Engineer: The target is a BIG2 domain-containing protein from a Lachnospiraceae bacterium: MKKYAALLVLSLALAGCGKETDYVKSMELDEKNITVETDDIEDVEVRVEIVGNASREVTAVSSDPSLVSVEAWEDDEEPGLSYVDLETFEGTGEAEVTITSVGKDKNDREITEKVKVTVVDTPLEDDEDEAE

The starting nanobody, numbered sequentially along its chain, is: EVQLVESGGGLVQAGGFLRLSCELRGSRLSAPPVAWFRQAPGKEREFVAGMGGSTEYAEFVKGRFTISRDNAKSTVYLQMSSLKPEDTAIYFCARLRVGGGLSPTDSYLYWGRGTQVTVSS

Folding the sequences together gives this model.
Amino acid sequence: MKKYAALLVLSLALAGCGKETDYVKSMELDEKNITVETDDIEDVEVRVEIVGNASREVTAVSSDPSLVSVEAWEDDEEPGLSYVDLETFEGTGEAEVTITSVGKDKNDREITEKVKVTVVDTPLEDDEDEAE
Amino acid sequence: EVQLVESGGGLVQAGGFLRLSCELRGSRLSAPPVAWFRQAPGKEREFVAGMGGSTEYAEFVKGRFTISRDNAKSTVYLQMSSLKPEDTAIYFCARLRVGGGLSPTDSYLYWGRGTQVTVSS
Repeated sequence: MKKYAALLVLSLALAGCGKETDYVKSMELDEKNITVETDDIEDVEVRVEIVGNASREVTAVSSDPSLVSVEAWEDDEEPGLSYVDLETFEGTGEAEVTITSVGKDKNDREITEKVKVTVVDTPLEDDEDEAE
Repeated sequence: EVQLVESGGGLVQAGGFLRLSCELRGSRLSAPPVAWFRQAPGKEREFVAGMGGSTEYAEFVKGRFTISRDNAKSTVYLQMSSLKPEDTAIYFCARLRVGGGLSPTDSYLYWGRGTQVTVSS
């Protein structure tokens, strides 16, 4: 009985103060579903909002790097804006890109978002439609 | 599909200056990693300056050229000063592949058609 109640309560109340000063408030993507041609490159914009002194960086991982290769990088003008480049190759299909905040939210958790990437070999623009 | 459109080339006297522009069109890309290359007649295409994760310059142009960008216009610039006759070349901009190094030409997915720079003595 005594070993459960007396030891835990006060230490939790004091520990929460540090997490309210520096955290990732939100991470928002401009797209969560994107179609990309084979042998091409596109990006997804990611906006990270922070409180205090948390990291604005993100990471990105592809479920199938041979289908869709990914790289995240930060905009040099707008704080909290990052781009996740999506490069495609000869293959068609679907991959899932997981984007994760480097900083943690106020609950001490990473924010994770997913992008469904569909790779097609059909032109998305019309320059291949030229009449003869 | 992405198109890269160079402009700002021309004829200039030695010691002069030019500003080249590379506009990215036909893509949702706003601030992509881009580099400038040049090719003189009979020579291989060579790296000039690039903006990837960081800004890099070829040793031969350090101090004379400056690369910059305007993300609102999806445009990368090459400010060229103290131009010499040996800077005469076609200048190309190119879009870097995921994970590519700046200097190898096979690190680039898209290339512009180029703009001619001619420096007279």

Analyst: All structures and binding outcomes here are computed predictions, and none has been measured.

Engineer: Should I prioritize Y110N when choosing which binders to make?

Analyst: No, predicted binding falls sharply. The binder's Tyr110, in CDR3, hydrogen-bonds to target Asp40 and rests against Ile41. With asparagine, no reliable pose emerges. It can form hydrogen bonds too, but probably lacks the reach and broad ring needed to serve both residues.

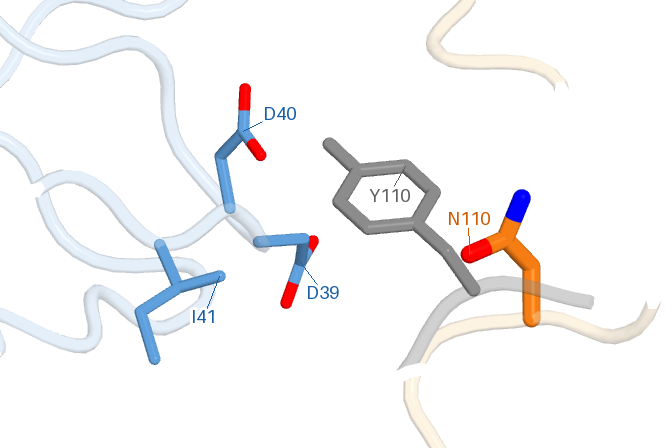
Y110N beside target Asp39, Asp40 and Ile41, with the old side chain gray, the new one orange and target residues blue. Dashes in these pictures mark polar contacts in a single prediction; the text follows the consensus of the predictions, so the two can differ.

Engineer: Is V98W a favorable change for binding the target?

Analyst: No, it is predicted to be strongly unfavorable. Val98 in the binder's CDR3 nestles among target Ser69, Val70, Asp85 and Glu87, and its backbone hydrogen-bonds to Glu87. The mutant has no dependable placement, which suggests that tryptophan is too bulky for this spot.

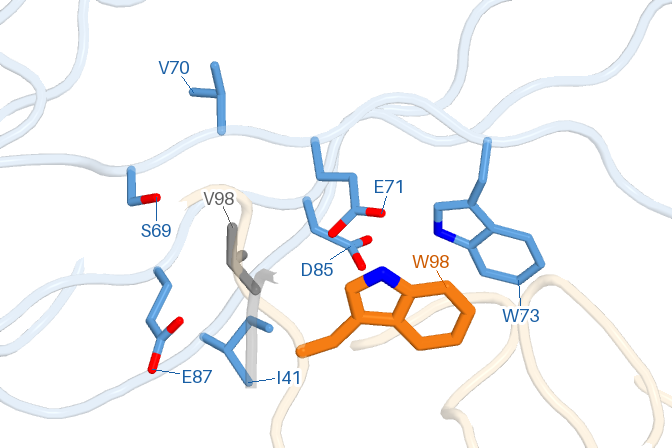
V98W near target Ser69, Val70, Asp85 and Glu87.

Engineer: Is P32T+P33S+V98P an upgrade over the current lead?

Analyst: No, it is a large predicted downgrade. In the binder's CDR1, Pro33 lies against target Trp73 while Pro32 only grazes it. Replacing both could loosen that loop, and proline at binder position 98 lacks a backbone NH, so it may disrupt the bond to target Glu87. The pose becomes uncertain, and the blame cannot be assigned to one mutation.

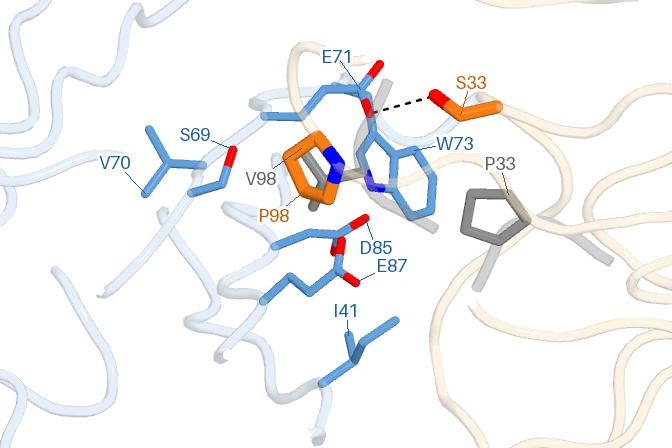
V98P and P33S with target Ser69, Val70, Trp73 and Glu87.

Engineer: Does binding rise after R95K+R97Y+L109K?

Analyst: No, it falls in the prediction. All three sit in the binder's CDR3. Lys95 keeps arginine's salt bridge to target Asp85 but loses its contact with Ile41. Tyr97 touches target Ile41 and Glu87 but gives up the salt bridge to Glu87. Lys109 trades leucine's packing against target Asp40 and Ile41 for salt bridges to Asp39 and Glu87 and a hydrogen bond to the Thr88 backbone.

The pose shifts, and although some contacts form elsewhere, binder Gly99 and Tyr110 lose their hydrogen bonds to target Glu71 and Asp40. The new charge pairs apparently cannot make up for the disturbed fit.

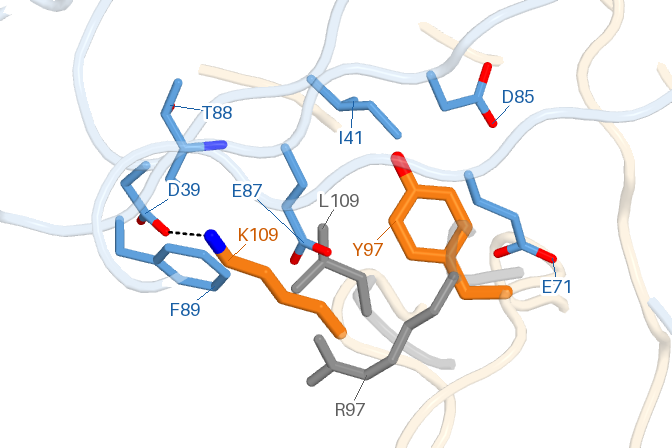
L109K and R97Y near target Asp39, Ile41, Glu87 and Thr88, with the old binder laid onto the new pose.

Engineer: Would you expect M51Y+R95Y+G99K to help this binder engage the target?

Analyst: No, it should hinder engagement severely. The binder's Met51, in CDR2, only brushes target Asp76, but Arg95 pairs with Asp85 and the Gly99 backbone bonds to Glu71. The mutant finds no convincing pose. Tyrosine cannot replace the salt bridge, and lysine may crowd the space around the glycine, though these effects are not separated.

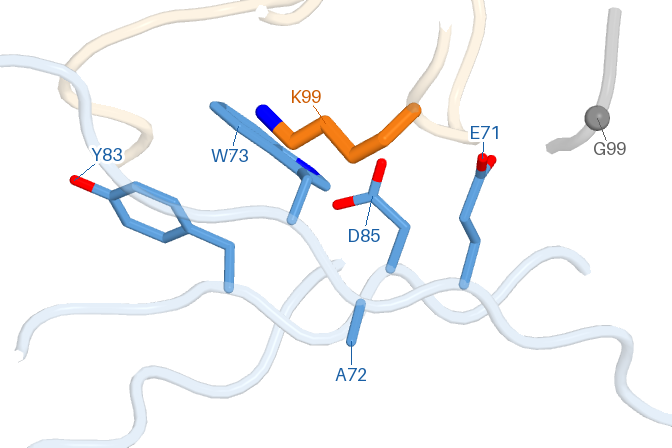
G99K near target Glu71, Trp73 and Asp85, with the mutant laid onto the earlier design's pose.

Engineer: In what direction, if any, would R28I move binding?

Analyst: Downward, according to the model. Arg28 in the binder's CDR1 forms salt bridges with target Asp30 and Asp43, hydrogen-bonds to the Asp43 backbone and leans on Glu42. The mutant adopts a different pose, where Ile28 makes only a backbone hydrogen bond to target Glu71. Arginine's long, positive side chain seems to anchor the loop on this acidic patch.

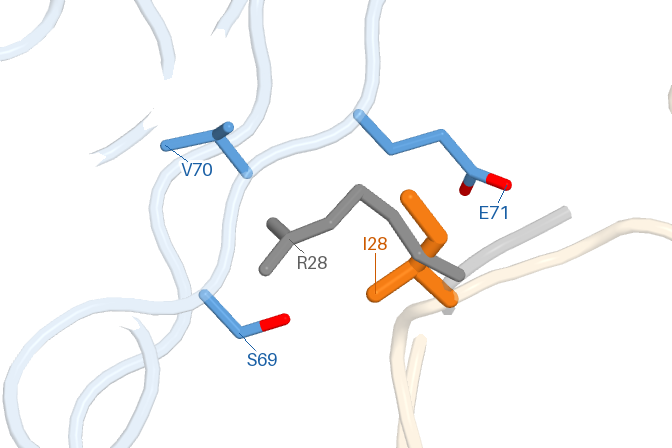
R28I near target Ser69, Val70 and Glu71, with the old binder laid onto the new pose.

Engineer: Does L96P deserve priority?

Analyst: No, expected binding drops steeply, and the pose becomes unreliable. The binder's Leu96 hardly reaches target Ile41, so direct contacts do not explain this. It sits between Arg95 and Arg97 in CDR3, and proline may distort the backbone that aims both at the target.

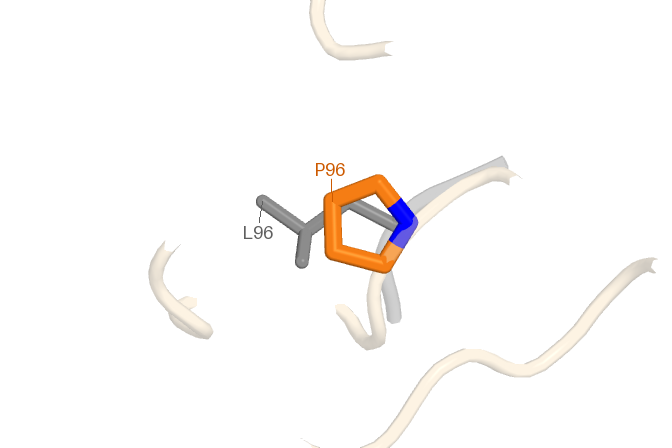
L96P, with no target residue close enough to be drawn.

Engineer: Could you say whether Y110S is favorable?

Analyst: It is computed to be very unfavorable, with no trustworthy pose. Serine keeps a hydroxyl at binder position 110, but probably cannot extend it to target Asp40 or cover Ile41. Together with the asparagine mutant, this suggests that a small polar group cannot stand in for tyrosine.

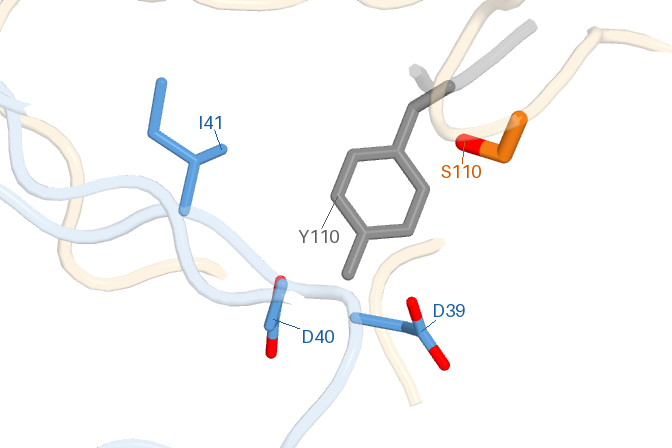
Y110S beside target Asp39, Asp40 and Ile41.

Engineer: Is G26R an upgrade on the current lead?

Analyst: No, it is predicted to be a sideways move. Gly26 in the binder's CDR1 has no lasting target contact. Arginine forms a salt bridge with Asp126 in the target's acidic tail, and binder Leu29 gains contact with target Glu45. A bridge to an exposed, possibly mobile tail may be worth little, and the mutation is not kept.

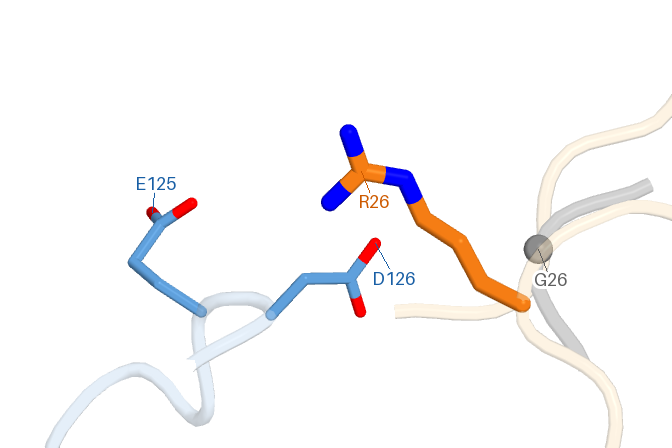
G26R near target Glu125 and Asp126.

Engineer: Tell me whether binding rises after R97T.

Analyst: No, modelled binding falls a long way. The binder's Arg97 lies along target Glu87 and forms a salt bridge with it. Threonine is short and uncharged, and the mutant cannot be placed with confidence. The Tyr97 mutant also lacked this bridge and lost ground, albeit with other mutations, so the charge pair probably matters.

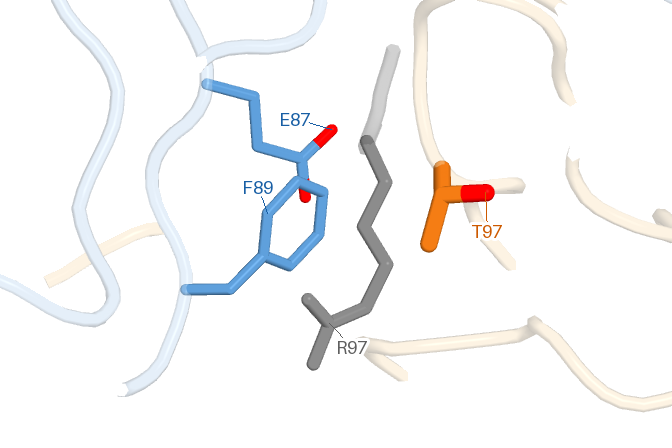
R97T near target Glu87 and Phe89.

Engineer: Should L29D+A31G+V98A help engagement?

Analyst: No, it should hinder it greatly, and no credible pose remains. The binder's Leu29, in CDR1, rests on target Glu42 and Asp43, which could repel an aspartate. Binder Ala31 only skims target Trp73, but glycine may loosen the loop, and alanine would fill less of Val98's space. Any of the three could contribute.

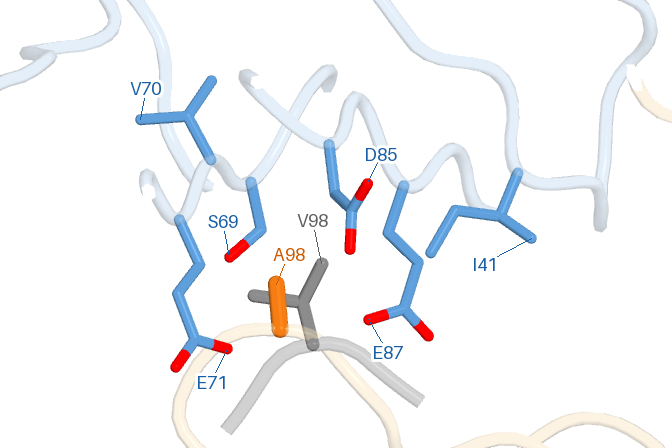
V98A among target Ser69, Val70, Asp85 and Glu87.

Engineer: Which way, if any, would G52R move binding?

Analyst: Upward, in the prediction. Gly52 in the binder's CDR2 makes no stable target contact, whereas arginine forms a salt bridge with target Glu71 and lies against Trp73. A long, positive side chain plausibly suits an acid next to an aromatic ring. The binder's framework Arg69 also gains a salt bridge to target Asp75. This mutant becomes the current lead.

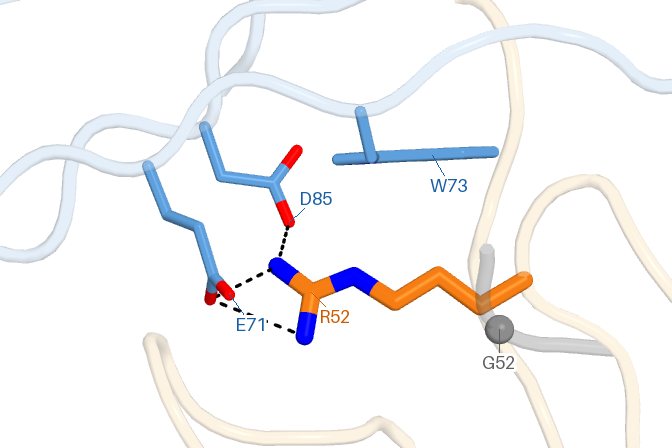
G52R with target Glu71, Trp73 and Asp85, with the old binder laid onto the new pose.

Engineer: Should I prioritize adding L29K?

Analyst: There is no particular reason to, as predicted binding is about the same. Binder Lys29 forms salt bridges with target Asp30 and Glu31 and a hydrogen bond to the Asp43 backbone. It keeps leucine's packing against Asp43 but not Glu42, and binder Ala31 loses contact with target Tyr83. With small additions elsewhere, gains and losses appear to cancel, so leucine stays.

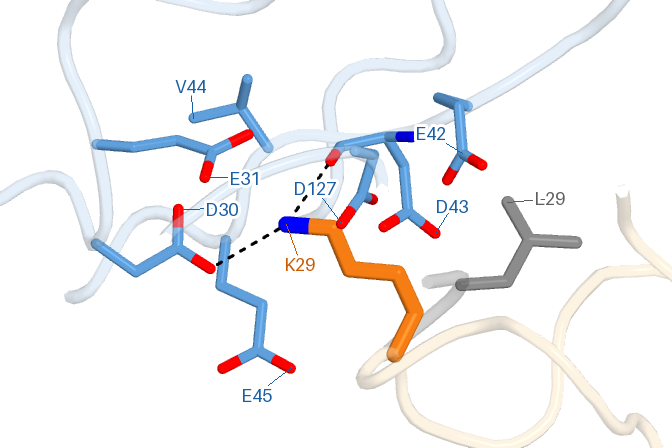
L29K near target Asp30, Glu31, Glu42 and Asp43.

Engineer: Is A31S+R52K+S54G a favorable change?

Analyst: Yes, it is predicted to be favorable, and it becomes the current lead. Binder Ser31 sits against target Tyr83 as alanine did, Lys52 preserves the contacts with target Glu71 and Trp73, and Gly54 in CDR2, like serine, scarcely meets target Asp76. These unchanged contacts do not explain the gain, and no single mutation can be credited.

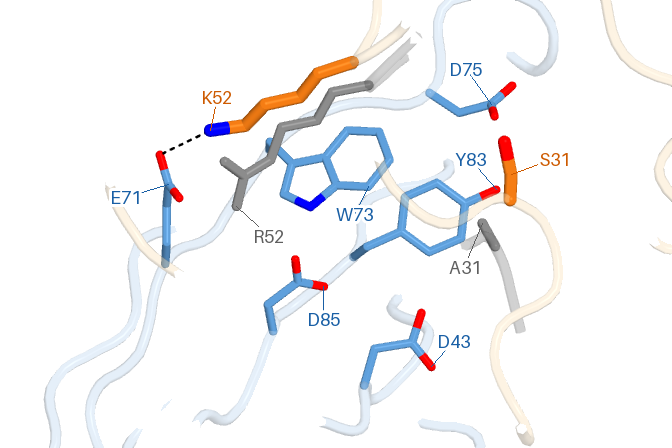
A31S and R52K with target Glu71, Trp73 and Tyr83.

Engineer: Is G53S+R95I+L109F an upgrade?

Analyst: No, the model makes it a major downgrade. Ser53 in the binder's CDR2 turns glycine's glancing contacts into a hydrogen bond to the target Glu74 backbone. Binder Phe109 adds target Asp39 and Glu87 to leucine's partners. But Ile95 loses arginine's hold on target Asp85 and Ile41, and CDR1 contacts rearrange, with binder Arg28 pairing with target Glu42 in place of Asp30. Losing Arg95 is a plausible cause, though it is not isolated.

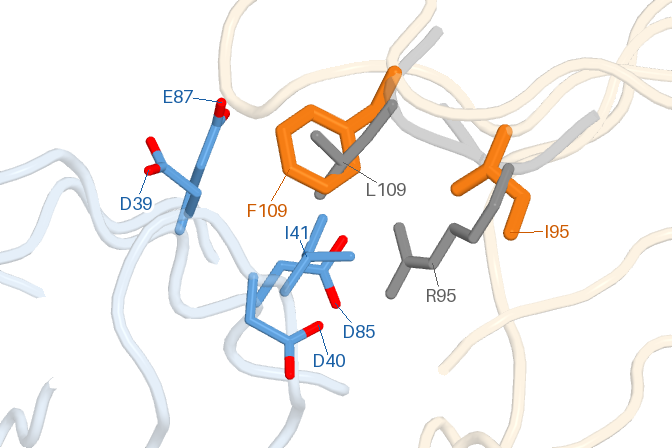
L109F and R95I near target Asp40, Ile41, Asp85 and Glu87.

Engineer: Does binding rise after L29N?

Analyst: No, it is expected to stay flat. Binder Asn29 touches target Asp43 and Tyr83, where leucine touched Glu42 and Asp43. Binder Ser30 loses a hydrogen bond to target Glu45, and Ser31 loses contact with Tyr83. The position seems to tolerate a polar residue, but the current lead stands.

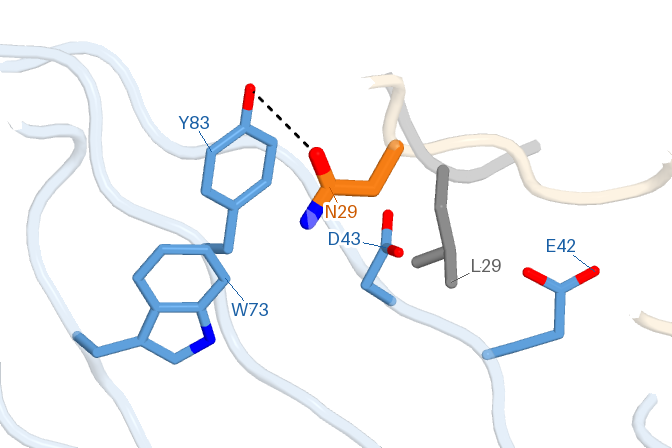
L29N near target Glu42, Asp43 and Tyr83.

Engineer: Would you expect L29Q to help the binder engage the target?

Analyst: Yes, it should help. Binder Gln29 retains leucine's packing against target Glu42 and Asp43 and adds a hydrogen bond to the Ile41 backbone, while binder Ser27 gains one to Glu42. Lysine and asparagine both gave up the Glu42 contact, so glutamine may have the length and chemistry to add a bond without that trade. The mutation is kept.

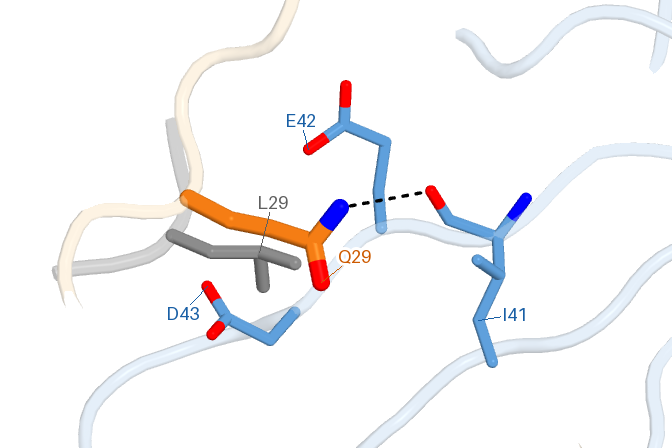
L29Q with target Ile41, Glu42 and Asp43.

Engineer: Which design is best overall?

Analyst: That last mutant, which is L29Q+A31S+G52K+S54G relative to the start. It has a confidently modelled interface and far better predicted binding than the starting nanobody.

Its sequence is: EVQLVESGGGLVQAGGFLRLSCELRGSRQSSPPVAWFRQAPGKEREFVAGMKGGTEYAEFVKGRFTISRDNAKSTVYLQMSSLKPEDTAIYFCARLRVGGGLSPTDSYLYWGRGTQVTVSS

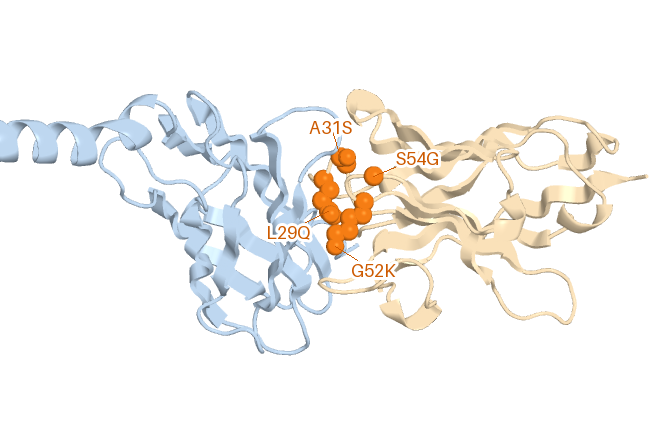
The whole final complex, with the target pale blue, the binder pale orange and side chains that differ from the start as orange spheres.

Engineer: What does this target want from a binder?

Analyst: The predictions favor well-placed positive charges on its acidic surface. In the binder, that means Arg28 for target Asp30 and Asp43, Arg95 for Asp85, Arg97 for Glu87, and lysine or arginine at position 52 for Glu71 and Trp73. Framework Arg69 also pairs with target Asp75 and Asp76.

They also favor a close fit. Keep the binder's compact Val98 and Gly99, whose backbones bond to target Glu87 and Glu71, along with Leu109 and aromatic Tyr110 against target Asp40 and Ile41, and Pro33 against Trp73. At binder position 29, glutamine is preferred for combining packing with a hydrogen bond.

They argue against stripping the anchoring arginines of their charge, shrinking Tyr110, putting tryptophan at position 98 or placing proline at 96. Extra positive charge at binder position 26 or 29 brings no predicted gain, so a new salt bridge seems most useful where it joins the main interface and preserves the packing already there.